A binder at this site has to grip a helical surface where leucines and small alanines lie among charged side chains, covering the nonpolar parts without leaving polar groups stranded. The target is a bacterial protein acetyllysine N-acetyltransferase, and the site is where its N-terminal and C-terminal helices meet. The binder is a nanobody, numbered sequentially rather than by an antibody scheme. All structures and binding outcomes here are computed, and none has been measured.

Target sequence: MLEVRVQQAVAWLRDADGLLVTAGAGMGVDSGLPDFRSNADLWCAYPALADAKRDFQSIVNPRAFEDEPELAWGFYGHRLQLYRETEPHPGSAILKRWSERAERGAFVFTSNVDGQFQRAGFTEDRIEEHHGSIHYLQCTEPCSSHIKSAADFVPQVDERVCRHTGPLPRCKHCGAVSRPNILMFWDSAWLSSRADAQAARRVLWLASVKRLIVLEVGAGTALPTVRRFSERHGPRVIRINAREPLIDHAIGIGLEGRALDVLTLIDAALGA

Starting nanobody: EVQLVESGGGLVQAGGSLRLSCVASGIKKLSDVIAWYRQPPGNERDWVATILDGLIVSADSVKGRFTVSRDNAKNTLYLQMNSLEPEDTATYYCWDYYRNIWGQGTLVTVSS

Predicted starting complex, target first:
Amino acid sequence: MLEVRVQQAVAWLRDADGLLVTAGAGMGVDSGLPDFRSNADLWCAYPALADAKRDFQSIVNPRAFEDEPELAWGFYGHRLQLYRETEPHPGSAILKRWSERAERGAFVFTSNVDGQFQRAGFTEDRIEEHHGSIHYLQCTEPCSSHIKSAADFVPQVDERVCRHTGPLPRCKHCGAVSRPNILMFWDSAWLSSRADAQAARRVLWLASVKRLIVLEVGAGTALPTVRRFSERHGPRVIRINAREPLIDHAIGIGLEGRALDVLTLIDAALGA
Amino acid sequence: EVQLVESGGGLVQAGGSLRLSCVASGIKKLSDVIAWYRQPPGNERDWVATILDGLIVSADSVKGRFTVSRDNAKNTLYLQMNSLEPEDTATYYCWDYYRNIWGQGTLVTVSS
């Protein structure tokens, strides 16, 4: 069954003039990025959060920046450093080569906030970060609609206590703490204008594509945003997932495996 | 220099069998990802099969008839071709995926 599905994926790739890459957190796991599937996983990586009685939903929350900004930036500062230091998944190189074969190239839709597609060389105007990016900052209030690059911010984190020890980033207009421009739990304050502009570019790009394929990588069922998005763009969805490959035959094909392995099998059958 | 050398091709009647070999020289070990391709006369190169570590995937046209195996001691990859058909007539190549090197090819002719 895997062999038939690899061959079908190759046929679709050869026919396609545009590749929509849809990516969830599972792609980051293969590159060594943590996937917090439980509070136990969070507390294993950040024991000081357990001491502070902070679970995943309470640290990934705009109130954390109001209540304990040093702890919130301890967590997010450490995450930002990790993402800056992590090399893109090797499978991204395969996806990049496939994008260069297609007449209309590729467009990325991702729920990930890590900036890894940019690091892999995908063009910024071809990426939609549906939940925002850790590499951008907004005012916690917010006092304005301004979204600023985090490039000049260098986190200072004491990992033993998961606390930011240097100056916190602050909004230059009102003095409030800055936060990542990421959609968090129970978040009525997230500024979506950057993501909205990215989505507008996706809509225009999709209109230019005649023979679309969707390549879905690492999208789980627990937060099904990426899966639902992919399935609206059938019937040529290629779902790659280590645990949850099932997809309706009318919408696409599922390939069970780690992303690098499956992408490599397809690429080897596609040829140089 | 690193080279891949295919051998074992020849003339065979339909229904017959052949075993192709791919031997690497200039390297200690073949890559974990090796593919077999074939080029029929006057046509484009077609994918036949890939081995990724121990996982084997084959084109639908050869599934059940062709088998890939590896002998690590001899640094050799094999393609066992059974129930050959005239449509299998081609020059067969091995391809080291990560090194991006191809062998010179070995001709297989299947007569009716």

In the starting model, the binder's CDR2 residues Leu52 and Val57 meet over target Leu265, while Trp95 and Tyr97 of CDR3 flank target Ala268. From the framework, Tyr37 hydrogen-bonds to the backbone of target Ala268, Ala269 and Gly271, and Trp47 rests against target Gln7 and Ala269. Each mutant is made from the template, meaning the best nanobody so far.

The first mutant carries K29L, G54D and S58Y. Lys29 and Gly54 have no lasting contact with the target, and Ser58 only grazes target Glu3 and Gln7. With these mutations, the predicted hold on the target is about unchanged, and the template stays. Leu29 and Asp54 remain off the interface, and Tyr58 is as marginal as the serine, which probably explains the indifference.

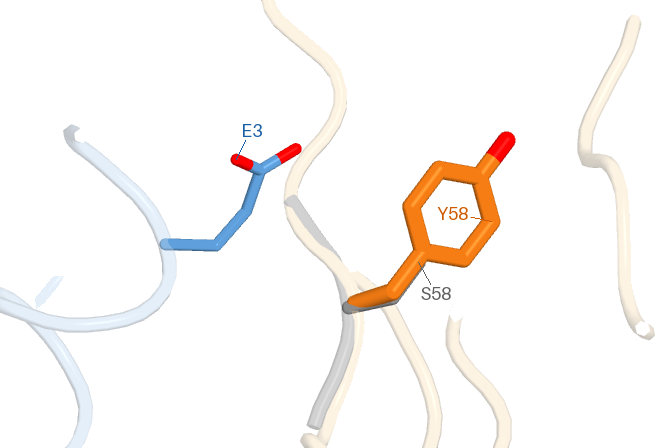
S58Y beside target Glu3, with the old side chain in gray, the new one in orange and the target in blue. The close-ups each come from a single predicted structure, whose polar contacts are dashed; the text follows the consensus of the predictions, so the two can differ.

T50F, W95T and Y98L come next. Trp95 lies against target Ala268, Gly271 and Ala272; Thr50 brushes target Leu265 and Ala268, and Tyr98 brushes target Thr264. The set may render the binder far less potent than the template, by the model's estimate. No reliable bound structure emerges. A broad indole suits such small target residues, and threonine probably cannot cover them, though the other mutations may contribute.

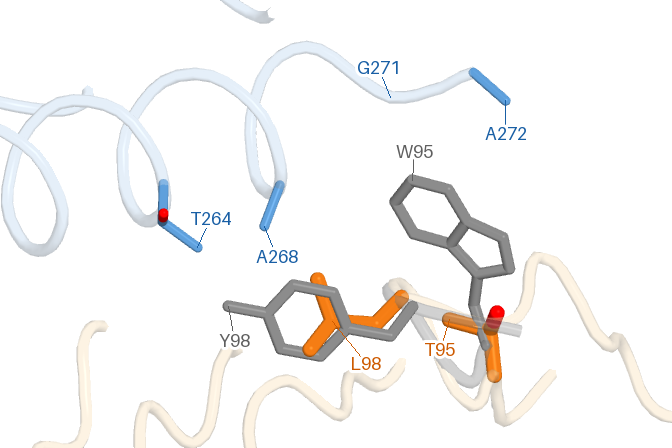
W95T and Y98L overlaid on the template pose, with target Thr264, Ala268, Gly271 and Ala272.

Another mutant combines L52S, W95L and Y98Q. Alongside the same two CDR3 positions, it changes Leu52, which sits against target Asp261, Thr264 and Leu265. The model expects binding to fall steeply, and cannot place the nanobody with confidence. Shrinking both Leu52 and Trp95 plausibly strips nonpolar cover from two stretches of the target's C-terminal helix.

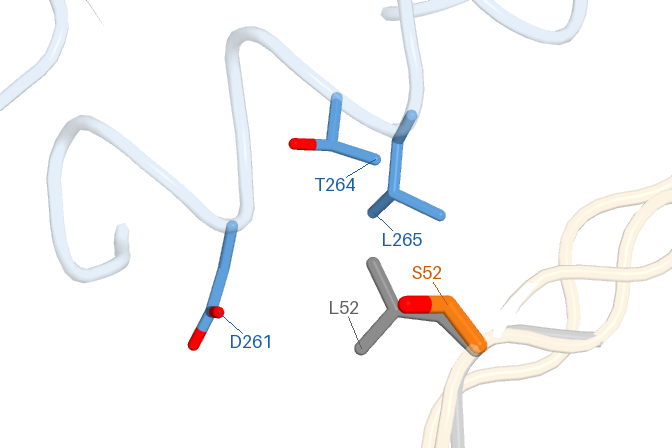
L52S overlaid on the template pose, with target Asp261, Thr264 and Leu265.

T50F returns with I56R and Y97N. Thr50 makes only light contact, as does Ile56 at target Glu3. Tyr97 hydrogen-bonds to target Arg97 and Asp267 and lies along target Thr264, Asp267 and Ala268. The modelled hold loosens greatly, leaving no dependable pose. Asparagine can form hydrogen bonds, but it probably lacks the reach and flat surface of tyrosine.

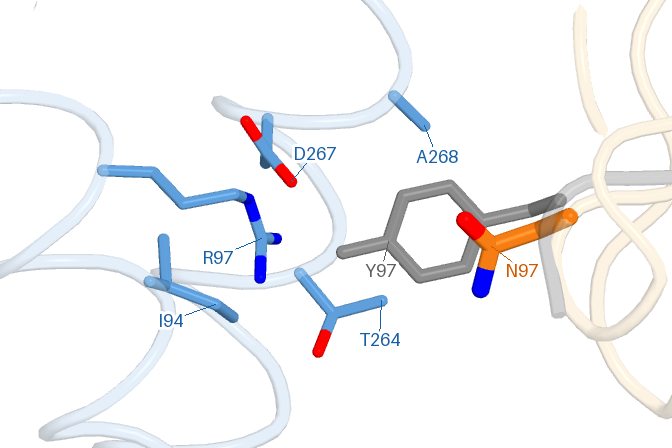
Y97N overlaid on the template pose, with target Ile94, Arg97, Thr264, Asp267 and Ala268.

V33T and L52N alter two binder residues that both press on target Thr264. The pair is predicted to make the binder much less potent than the template, and its placement becomes uncertain. Both mutations roughly preserve size while adding polarity, which suggests that this patch needs hydrocarbon as well as bulk.

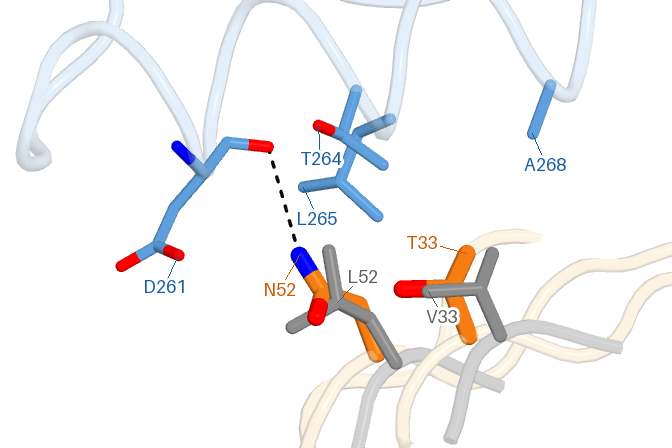
L52N and V33T with target Asp261, Thr264, Leu265 and Ala268.

D53S, G54D and L55I change three consecutive CDR2 residues. Asp53 and Gly54 make no steady target contact, and Leu55 skims target Leu2 and Leu265. For this mutant, the model expects binding to rise, and it becomes the template. Ser53 and Asp54 stay clear of the target, and Ile55 skims the same leucines, so these contacts do not explain the gain. A change in the loop's preferred shape is one possibility.

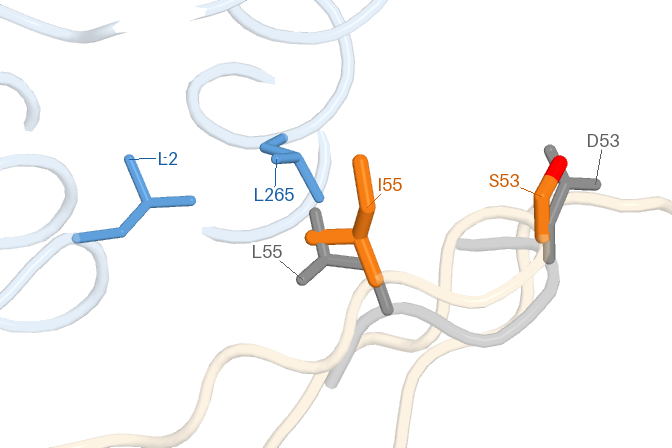
L55I and D53S with target Leu2 and Leu265.

T50I, I56M and Y97I are made on this template, where Thr50 rests on target Ala268, Ile56 grazes target Glu3, and Tyr97 still bonds to target Arg97 and Asp267. The computed hold weakens sharply, with no trustworthy complex to inspect. Isoleucine's side chain cannot make the tyrosine's hydrogen bonds, a likely part of the loss.

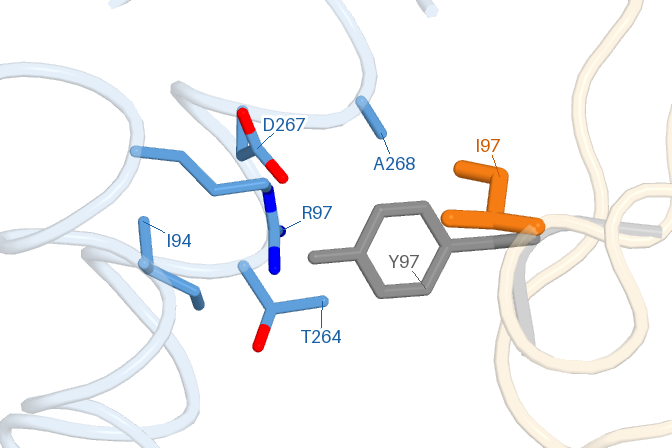
Y97I overlaid on the template pose, with target Ile94, Arg97, Thr264, Asp267 and Ala268.

V33P and L52P revisit the two side chains that meet over target Thr264. In the prediction, they leave the binder far less potent than the template, and without a settled binding mode. Proline is nonpolar, but it removes a backbone NH and restricts the chain, so it may distort the segments that present these contacts.

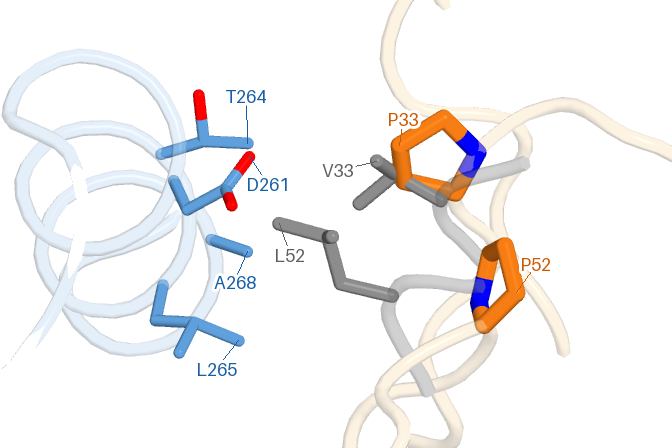
L52P and V33P overlaid on the template pose, with target Asp261, Thr264, Leu265 and Ala268.

L52F and Y98D replace the leucine on target Asp261, Thr264 and Leu265 and the tyrosine at the edge of that threonine. Binding is expected to drop a long way, and the model finds no convincing pose. Phenylalanine may be too bulky for the leucine's place, or Asp98 may be unwelcome near an already acidic helix.

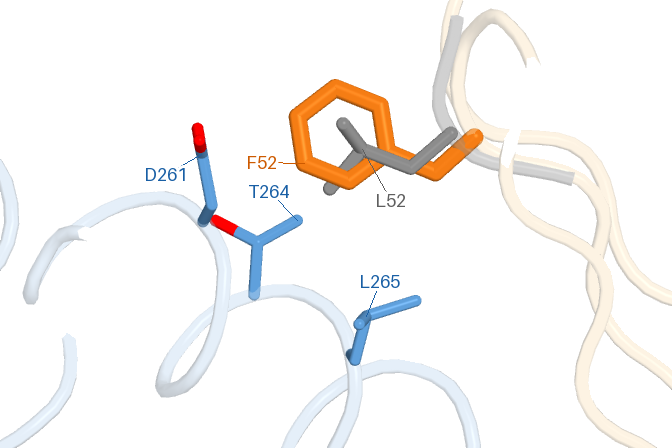
L52F with target Asp261, Thr264 and Leu265.

L52I and S58T change the same leucine and the serine that lightly meets target Glu3 and Gln7. With this pair, the predicted grip loosens severely, and the bound arrangement is unresolved. Since position 58 accepts tyrosine in the first mutant, suspicion falls mainly on L52I, although it is not isolated. Isoleucine branches closer to the backbone than leucine, so shape may matter here as much as hydrophobicity.

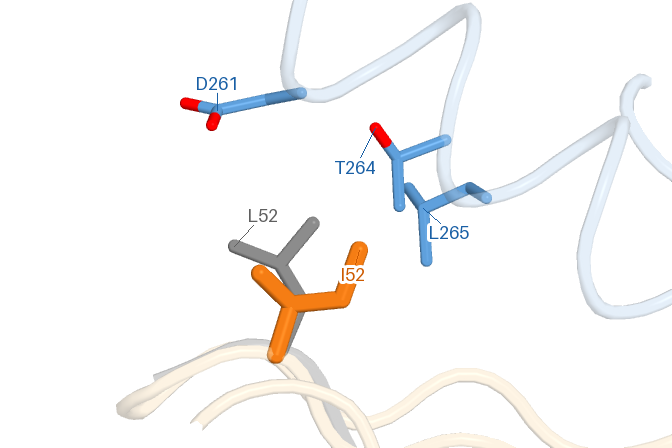
L52I with target Asp261, Thr264 and Leu265.

T50I and Y97N together alter two binder residues that lie against target Ala268. The mutant is modelled as much less potent than the template, with no reliable placement. Losing the tyrosine's ring and its reach to target Arg97 and Asp267 is a plausible cause, though Ile50 could also crowd the helix.

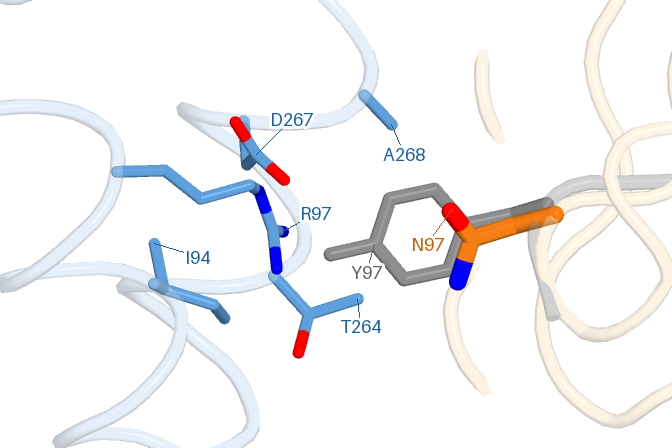
Y97N overlaid on the template pose, with target Ile94, Arg97, Thr264, Asp267 and Ala268.

S58Y and N100D act at the rim, where Ser58 grazes target Glu3 and Gln7 and Asn100 just reaches target Ala272. The model expects a large fall in binding. The nanobody takes a different pose, in which Asp100 forms a salt bridge with target Arg228 and Tyr58 has no stable contact. The earlier tolerance of S58Y points tentatively to the added charge, and the new salt bridge evidently does not make up for leaving the original pose.

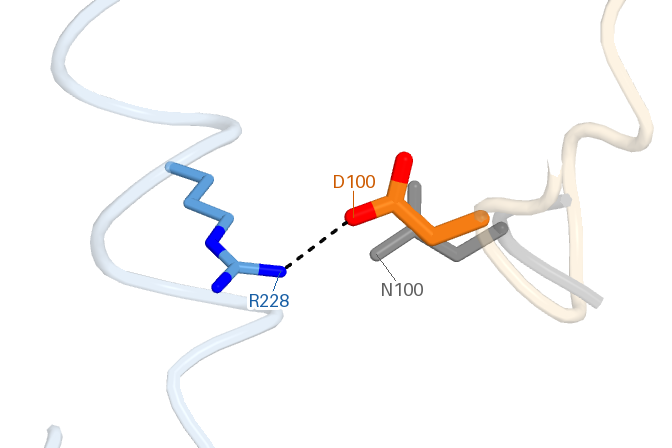
N100D with target Arg228, the template overlaid on the mutant's pose.

K29L and Y98N change a CDR1 lysine that stays off the target and the tyrosine that brushes target Thr264. With these mutations, the predicted hold tightens, and the mutant becomes the template. Neither Leu29 nor Asn98 touches the target steadily, so direct contacts offer no explanation. The effect may run through loop conformation, and it cannot be assigned to either mutation alone.

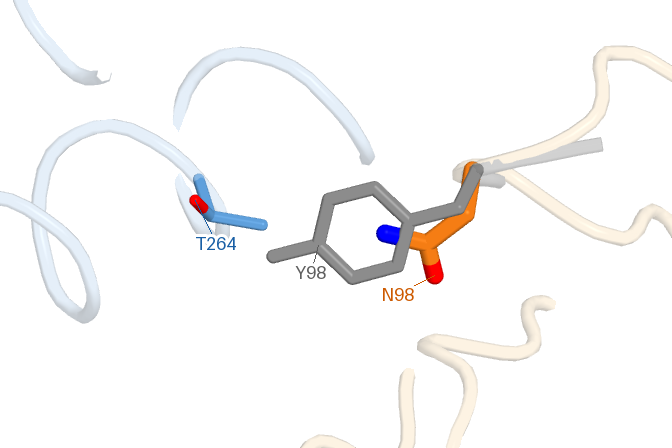
Y98N with target Thr264.

V33N, L52Y and Y97W replace three side chains gathered around target Thr264. The computation makes this binder far less potent than the template and gives it no credible pose. Larger rings at 52 and 97 may not fit, tryptophan lacks the tyrosine hydroxyl, and Asn33 puts an amide where valine supplies a nonpolar contact.

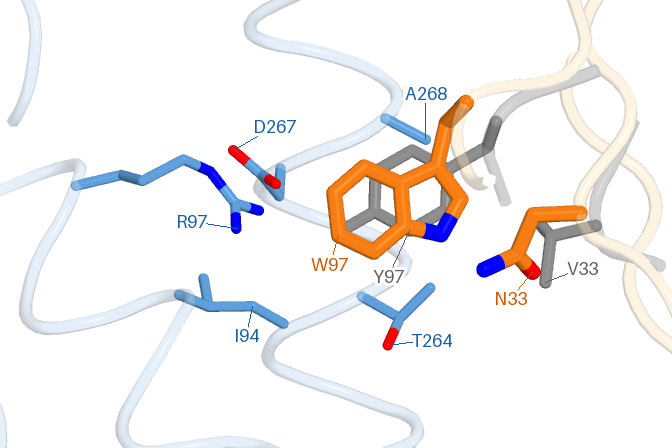
Y97W and V33N overlaid on the template pose, with target Ile94, Arg97, Thr264, Asp267 and Ala268.

A59I and Y97S change an alanine in slight contact with target Gln7 and the tyrosine bonded to target Arg97 and Asp267. Binding is expected to decline steeply, and the complex is poorly defined. Serine keeps a hydroxyl, but probably holds it too near the backbone to reach those partners, and offers no ring to lay on the helix.

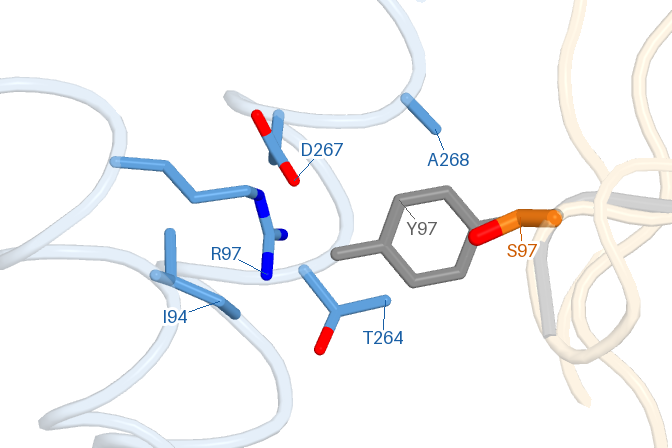
Y97S overlaid on the template pose, with target Ile94, Arg97, Thr264, Asp267 and Ala268.

S58Y, A59K and Y97V alter two residues on the fringe of target Gln7, together with that same tyrosine. The modelled hold becomes far looser, and no pose can be trusted. Valine supplies neither an aromatic face nor a hydroxyl, an explanation consistent with the other replacements at 97, though its share of the loss is unknown.

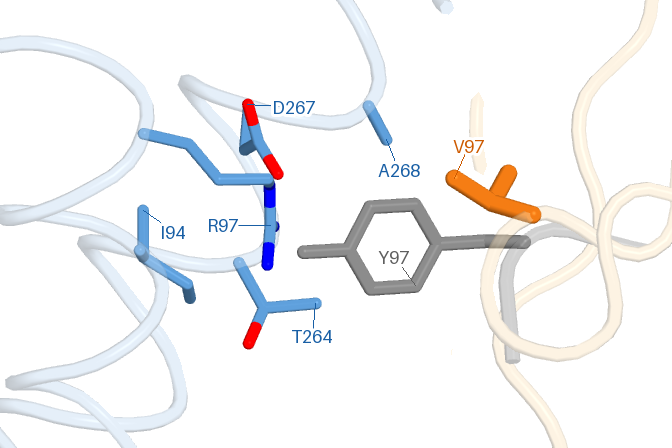
Y97V overlaid on the template pose, with target Ile94, Arg97, Thr264, Asp267 and Ala268.

The best design overall carries K29L, D53S, G54D, L55I and Y98N. It is predicted to bind far better than the starting nanobody, and its interface is modelled with confidence.

Final nanobody: EVQLVESGGGLVQAGGSLRLSCVASGIKLLSDVIAWYRQPPGNERDWVATILSDIIVSADSVKGRFTVSRDNAKNTLYLQMNSLEPEDTATYYCWDYNRNIWGQGTLVTVSS

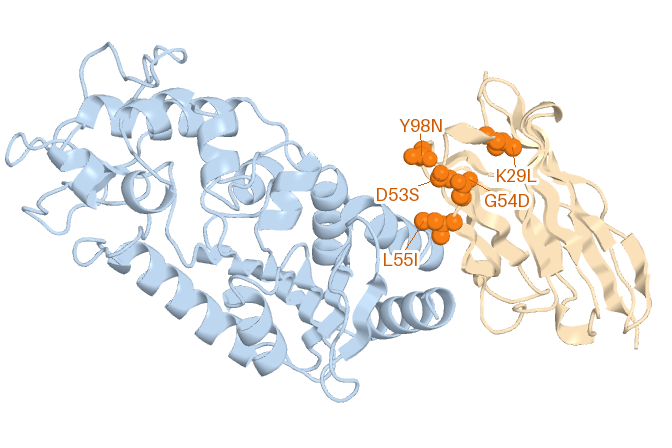
The whole final complex, with the target in pale blue, the binder in pale orange and the side chains that differ from the start as orange spheres.

The predictions favor a binder that keeps its original core on the target's C-terminal helix. That means leucine at 52 against target Asp261, Thr264 and Leu265, with a small nonpolar valine beside it at 33. It means a broad tryptophan at 95 over target Ala268, Gly271 and Ala272, and tyrosine at 97 to combine ring packing with hydrogen bonds to target Arg97 and Asp267. These preferences are inferred from combined mutations. Binder Tyr37, Trp47, Val57 and Asp60 complete the interface but are never varied, and Thr50, which ends up against target Leu265, changes only alongside Trp95 or Tyr97.

The predictions argue against shrinking, enlarging or rebranching the core side chains, against polar residues or proline at 33 and 52, and more tentatively against an acid at 100. The predicted gains come from loop positions with little or no target contact, which makes them the most promising place for further variation.